User: What surface does this nanobody cover on its target, a 5'-nucleotidase from Actinomycetes?

Target: MMRGRSIIGLDLDGVVADYTAAMRSFVAEYKSVETESLPEPVTYNLVKAGWGIDSGEEFLRIHSKAVASGLYANMPVMSGASEALRQLSDMGAHIRIVTHRLIMGGSHKRIVSDTATWLDQNEIPYMSLCFTGLKDSVGAHVYIEDSPDNISALRLSGTDVIVFDQPYNRAISGPRLMSWADGVPVISEFLEKNGQYLS

Starting nanobody: QVQLVESGGGLVQAGGSLRLSCAASGFIFSDYKMWWYRQAPGKEREWVAAINKDGSSTWYADSVKGRFTISRDNAKNTVYLQMNSLKPEDTAVYYCNVIIFDSSNELIFYWGQGTQVTVSA

Here is the predicted structure of the unmutated complex.
């Protein structure tokens, strides 16, 4: 059997791409304040982050402006993610990126293009790039996720999920990746636990 | 009950070599992948080498690839790290590690006490 048969389902925002940090910087610029004056959020829902966003409708307007300004091409990468993912790929893992980015609206062409640009710029290896709202329909041997709702849905479908540690998911039990420094050991052990041997 | 005991650390000049050993007990050694990690002062711990249960596959962090060689002897329950062409930036405490799922399906990292490696310029 060819290498790459072990499939990692990889979320982008909050796992590989620091959406919160990118949006914090954009909102600070948009409101003409210092980034440091905006609290670091402890909730997944940025309307509740204390940034002066008063509704979901306002959030979506701000988000759309950020995307039009190149948000998805310019996000910070989570520390160590590129190197850990490259090592996992070298060990025979198939990296399947699974993202909800198209669901929030905006130009599909811009979003897909900027996402691919960002992946290339940050040297993130991937063998498939999936834009879908139904992550459990895509299939993977293990998922790496930060979103409480996505973690719950994937686990209910019977799929192993490793929680990528974020302030808003600290109440969720089960396997957790605290940072990409342990990405290779944690993810490779999960794959092998399920009979998905690397290399 | 899992015990990992590292040895072989010491002071060595840049360009030199050192061989670390880790004696393992309290689990079925031949069933598990073994890891070497290191931690330099003020830095986060990082993995440097891994070897699968039968020794047929090995993996290395980029910073050590080509210079370090991991091996194991399942008859002696021992994993080794041969470190060649040592650089001052290799100075760290080196830890042997095994990762085991417990009865609640949680990942448990087991560590030895570590062995100090110091590489002088």

Expert: It covers a helix near the target's C-terminus, where nonpolar Val184, Pro185, Val186 and Phe190 sit beside charged Glu189, Glu192 and Lys193, and reaches Met91 on another helix. Numbering is sequential along each chain, not by an antibody scheme. All structures and effects here are predicted, and none rests on a binding measurement.

User: With the starting nanobody as the reference, what does N105T do?

Expert: Asn105, in CDR3, hydrogen bonds to target Lys193. The substitution is predicted to impair binding. Threonine only grazes target Gly174 and Pro175, probably being too short to keep that bond, so the reference stands.

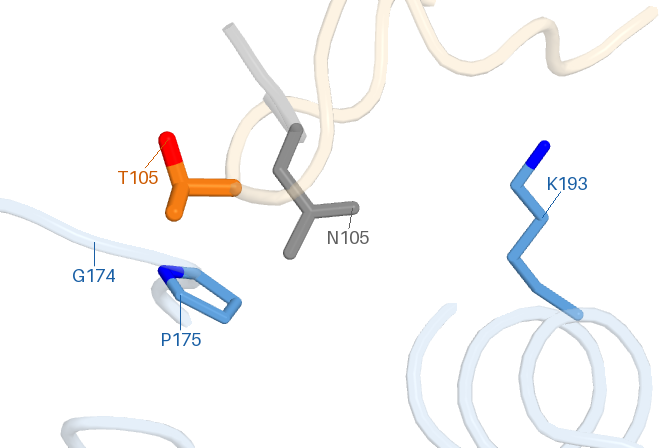
N105T near target Gly174, Pro175 and Lys193, with the old side chain gray, the new one orange and target residues blue. Only one of the repeated predictions is pictured each time, with dashes for its possible hydrogen bonds; the text follows the consensus of the predictions, so the two can differ.

User: What about F29I/I100E/F101V?

Expert: Phe29 in CDR1 and Ile100 in CDR3 have no lasting target contact, while Phe101 lies against target Glu189, Phe190 and Lys193. This design is predicted to improve binding and becomes the reference. Val101 keeps those partners, and Ile29 and Glu100 stay clear. The binder's Trp35, Asn105 and Leu107 gain packing, though Asn105 loses its hydrogen bond. No single substitution can take the credit.

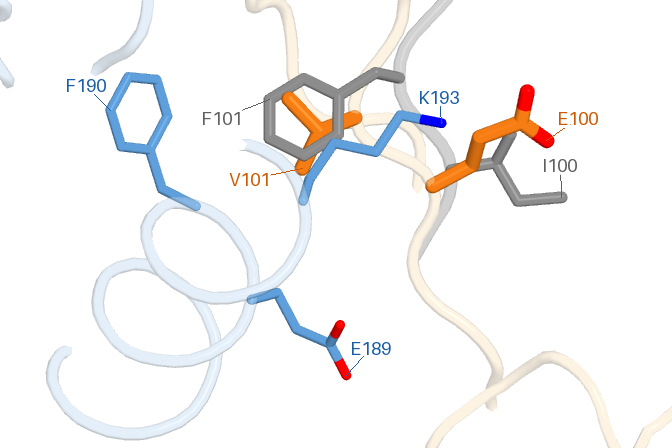
F101V and I100E with target Glu189, Phe190 and Lys193.

User: And N105V/L107Q/F109Q, all in CDR3?

Expert: Asn105 rests on target Phe190, Leu107 on Pro175 and Val186, and Phe109 brushes Val186. Together the substitutions are predicted to impair binding severely, and no reliable complex emerges. Polar glutamines may suit this nonpolar patch poorly. The reference is unchanged.

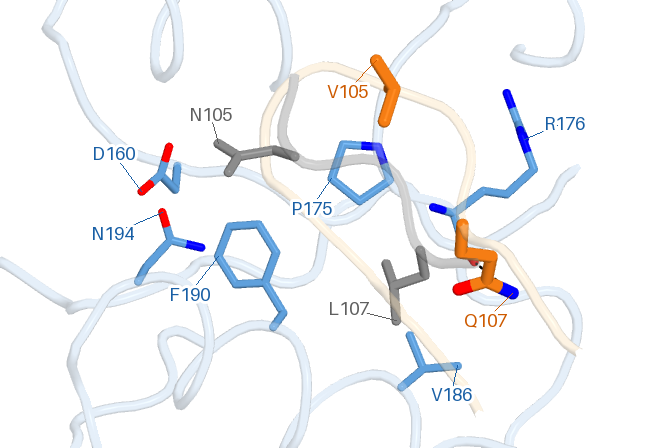
L107Q and N105V near target Pro175, Val186 and Phe190.

User: How does L107V fare?

Expert: Leu107 spans target Pro175 and Val186. Predicted binding is essentially unchanged, so leucine stays. Valine touches only Val186, which suggests a smaller nonpolar side chain suffices here.

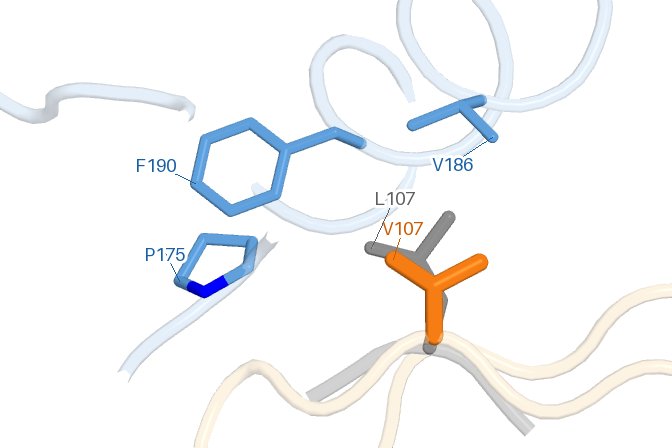
L107V with target Pro175, Val186 and Phe190.

User: What happens with K53F/I99N/V101R?

Expert: Lys53 in CDR2 has no regular partner. In CDR3, Ile99 sits on target Pro185 and Glu189, and Val101 on Glu189, Phe190 and Lys193. The design is predicted to impair binding sharply and is dropped. Its placement is uncertain, but asparagine plausibly sacrifices nonpolar packing, and arginine may repel Lys193.

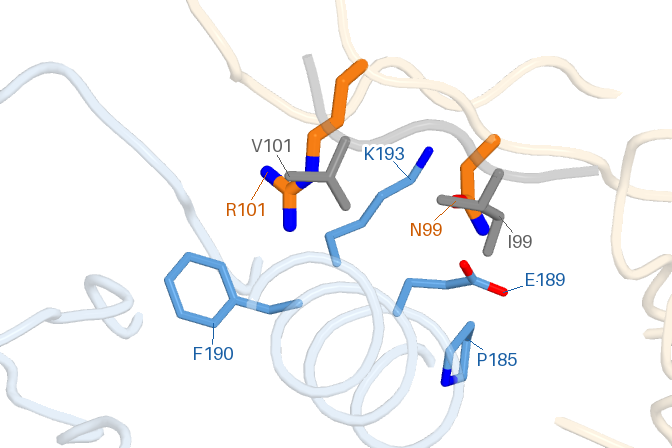
V101R and I99N near target Pro185, Glu189, Phe190 and Lys193.

User: And E100I/V101F/F109L?

Expert: Glu100 is off the interface, Val101 meets target Glu189, Phe190 and Lys193, and Phe109 skims Val186. The combination is predicted to impair binding greatly, so the reference holds. Ile100 contacts nothing, Phe101 keeps valine's partners, and Leu109 lies on target Asp182 and Val186. The binder's Asn105 regains its hydrogen bond, but framework Trp47 leaves target Pro185, perhaps reflecting a shifted fit.

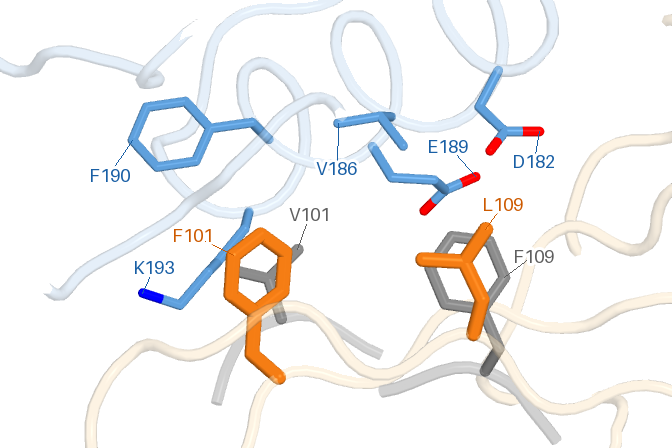
V101F and F109L with target Asp182, Val186, Glu189, Phe190 and Lys193.

User: What does F109L do alone?

Expert: Again it replaces a ring that only skims target Val186. It too is predicted to impair binding greatly and is not kept. Leucine meets target Asp182 and Val186, while binder Trp35 loses packing on Glu189 and Leu107 leaves Val186. Leucine may unsettle its neighbours, which could account for the previous design as well.

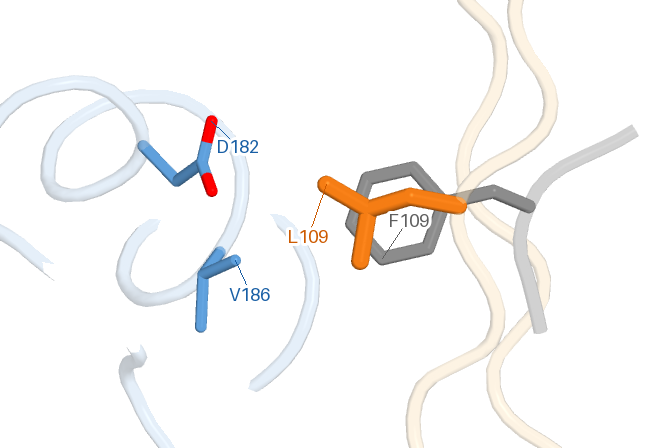
F109L with target Asp182 and Val186.

User: What about W59L, in CDR2?

Expert: Trp59 leans on target Met91. Leucine is predicted to improve binding, making this the new reference. It keeps the Met91 contact, and the binder's framework Glu44 now reaches target Ala181. A less bulky nonpolar side chain may let the nanobody settle more closely.

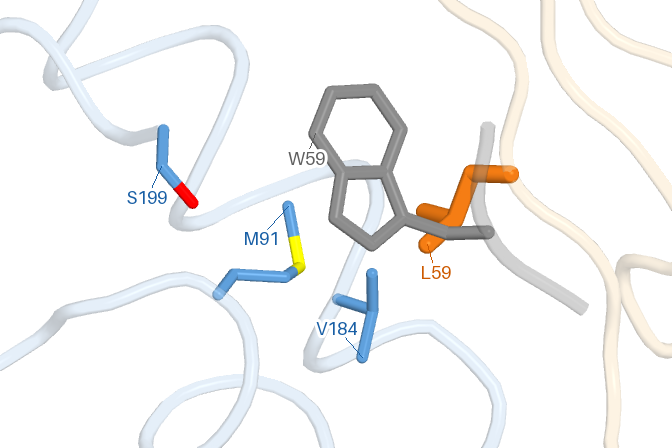
W59L with target Met91, Val184 and Ser199.

User: How about K33N/I99Y/E106Q?

Expert: Lys33 in CDR1 lies along target Glu189 and forms a salt bridge with Glu192. Ile99 packs against Pro185 and Glu189, with a backbone hydrogen bond to Lys193, and CDR3's Glu106 hydrogen bonds to the backbone of target Gly174. These substitutions are predicted to impair binding heavily and are discarded. Asn33 hydrogen bonds to both glutamates, while Tyr99 and Gln106 keep their packing but lose their hydrogen bonds. The missing salt bridge is one likely cost.

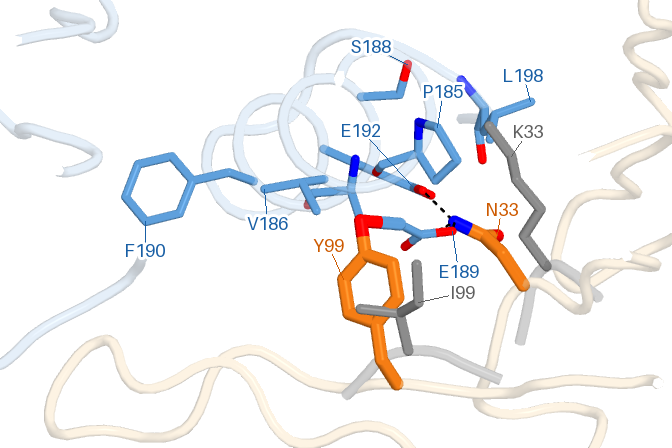
I99Y and K33N with target Pro185, Glu189, Glu192 and Leu198.

User: And K33S/W35L/E106Q?

Expert: Lys33 pairs with target Glu192 and Glu106 with Gly174. Trp35 in CDR1 covers target Val184, Pro185 and Glu189, also hydrogen bonding to the last. The design is predicted to impair binding drastically, with no dependable docking, and the reference stays. Serine lacks the charge and leucine the broad, hydrogen-bonding ring, so either could contribute.

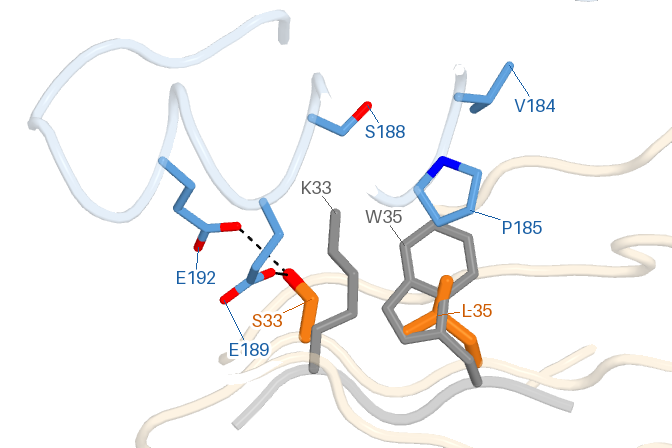
W35L and K33S near target Val184, Pro185, Glu189 and Glu192.

User: What comes of Y32H/L59W/E100I?

Expert: Tyr32 in CDR1 and Glu100 both graze target Lys193 in this reference, and Leu59 contacts Met91. The trio is predicted to impair binding by a wide margin and is set aside. His32 and Ile100 make no lasting contact, while Trp59 touches target Met91 and Ser199. Binder Tyr37 loses a hydrogen bond to Asp182, and Glu44 leaves Ala181. Renewed bulk at 59 may be partly responsible.

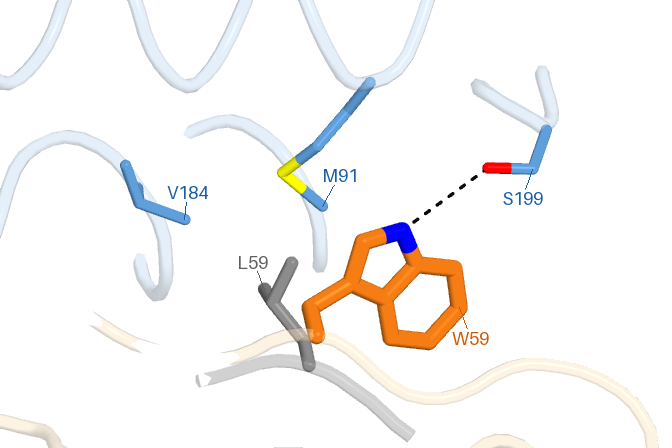
L59W with target Met91, Val184 and Ser199.

User: What about V101F/L107V/F109M?

Expert: Val101 now rests on target Phe190 and Lys193, Leu107 on Pro175 and Val186, and Phe109 on Val186. This combination is predicted to improve binding and takes over as the reference. Phe101 adds target Glu189, Val107 keeps both partners, Met109 moves to Asp182, and binder Asn105 hydrogen bonds to Lys193 again. Smaller neighbours may make room for the ring, though the contributions cannot be separated. The contacts don't explain why methionine is accepted at 109 when leucine was not.

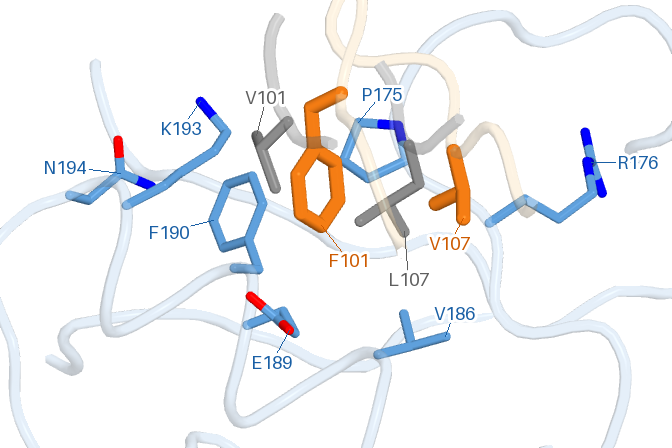
V101F and L107V with target Pro175, Val186, Glu189, Phe190 and Lys193.

User: And F101L?

Expert: Phe101 bridges target Glu189, Phe190 and Lys193. Leucine is predicted to impair binding strongly, so phenylalanine stays. Leu101 gains a backbone hydrogen bond to Lys193, but both it and binder Trp35 lose packing on Glu189. That loss may matter, although valine served in earlier references, so the requirement seems to depend on the surrounding residues.

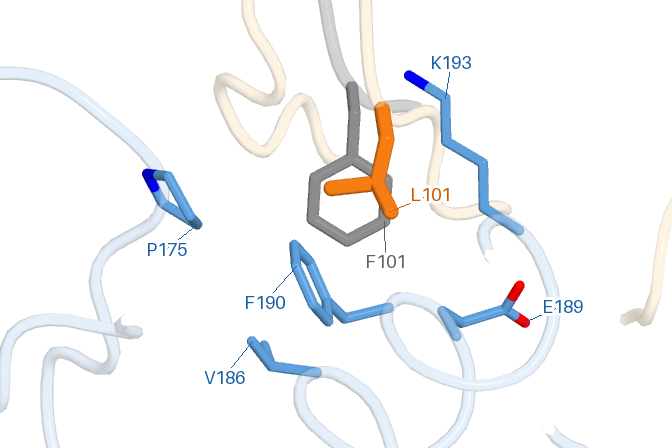
F101L with target Glu189, Phe190 and Lys193.

User: How does W35Y/F101Y/N105T fare?

Expert: Trp35 covers target Val184, Pro185 and Glu189, Phe101 lies on Glu189, Phe190 and Lys193, and Asn105 touches Pro175 and hydrogen bonds to Lys193. Replacing them is predicted to impair binding severely, and the reference is retained. No trustworthy arrangement is found. Threonine was unfavorable earlier, and the tyrosine hydroxyls may fit poorly too.

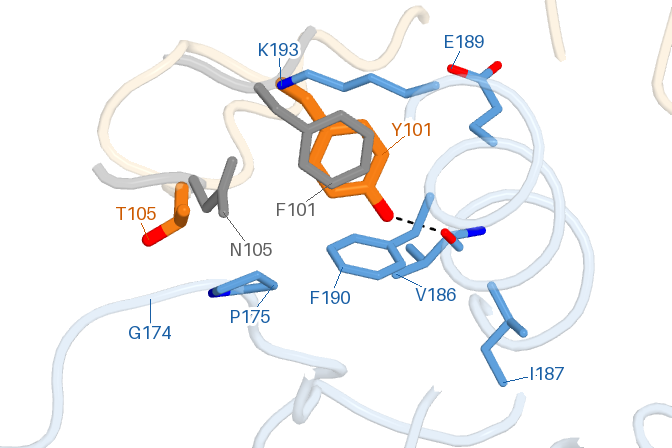
F101Y and N105T near target Pro175, Glu189, Phe190 and Lys193.

User: What does K33E do?

Expert: Lys33 runs along target Glu189 to its salt bridge with Glu192. Reversing the charge is predicted to impair binding drastically, so lysine stays. The nanobody has no convincing placement, most likely because attraction to the glutamates becomes repulsion.

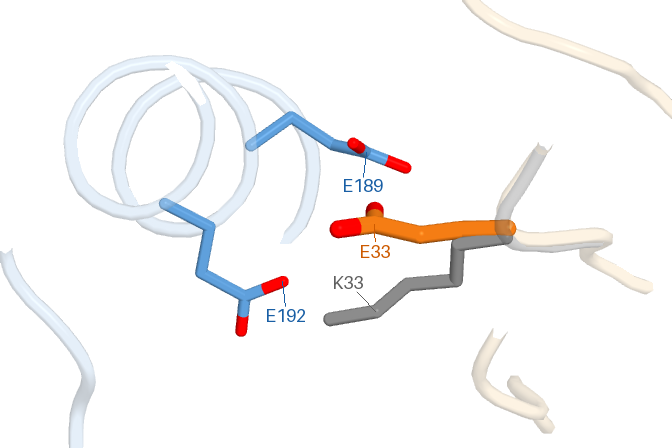
K33E laid onto the earlier design's pose, with target Glu189 and Glu192.

User: And L59A/S104T/N105S?

Expert: Leu59 contacts target Met91, CDR3's Ser104 brushes Gly174, and Asn105 meets Pro175 and Lys193. This set is predicted to impair binding greatly and is not adopted. Thr104 still brushes Gly174, but Ala59 loses Met91 and Ser105 keeps only Pro175. Both are probably too short.

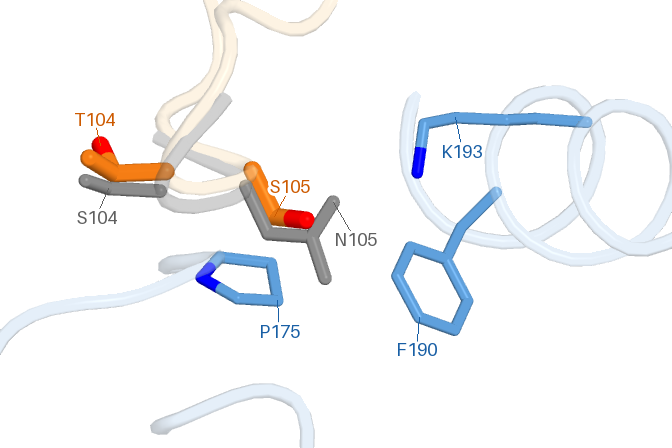
N105S and S104T near target Pro175, Phe190 and Lys193.

User: Which design is best overall?

Expert: The reference established by V101F/L107V/F109M. It differs from the start by F29I/W59L/I100E/L107V/F109M and is predicted to bind far better, with a confidently modelled interface.

Final nanobody: QVQLVESGGGLVQAGGSLRLSCAASGFIISDYKMWWYRQAPGKEREWVAAINKDGSSTLYADSVKGRFTISRDNAKNTVYLQMNSLKPEDTAVYYCNVIEFDSSNEVIMYWGQGTQVTVSA

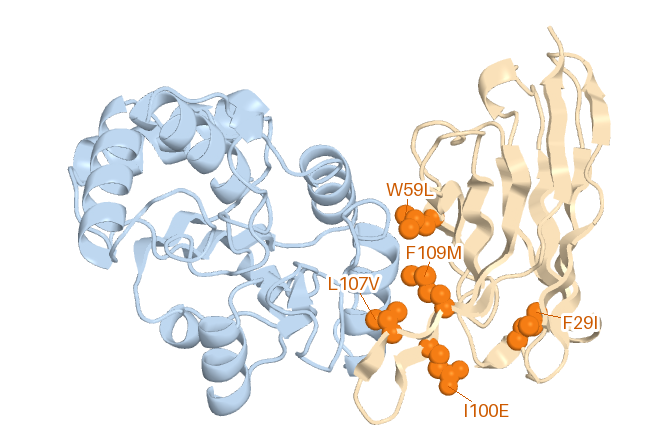
The final complex, with the target pale blue, the binder pale orange and side chains that differ from the start as orange spheres.

User: What does this target want from a binder?

Expert: The predictions favor a positive charge at binder position 33, facing target Glu189 and Glu192, and nonpolar cover for the helix. Binder Trp35 and Trp47 lie over Val184 and Pro185, Ile99 over Pro185 and Glu189, and Phe101 over Glu189, Phe190 and Lys193. They also favor a medium-sized nonpolar residue at 59 against Met91, and valine or leucine at 107 against Val186. At the edges, binder Asn105, Glu106, Tyr37 and Glu44 supply hydrogen bonds.

Single substitutions argue against glutamate at 33, threonine at 105, tryptophan at 59 and leucine at 101 or 109. Replacing Trp35, shrinking 59 to alanine, or putting polar residues on the nonpolar patch also looks unfavorable, though that evidence comes only from combined substitutions.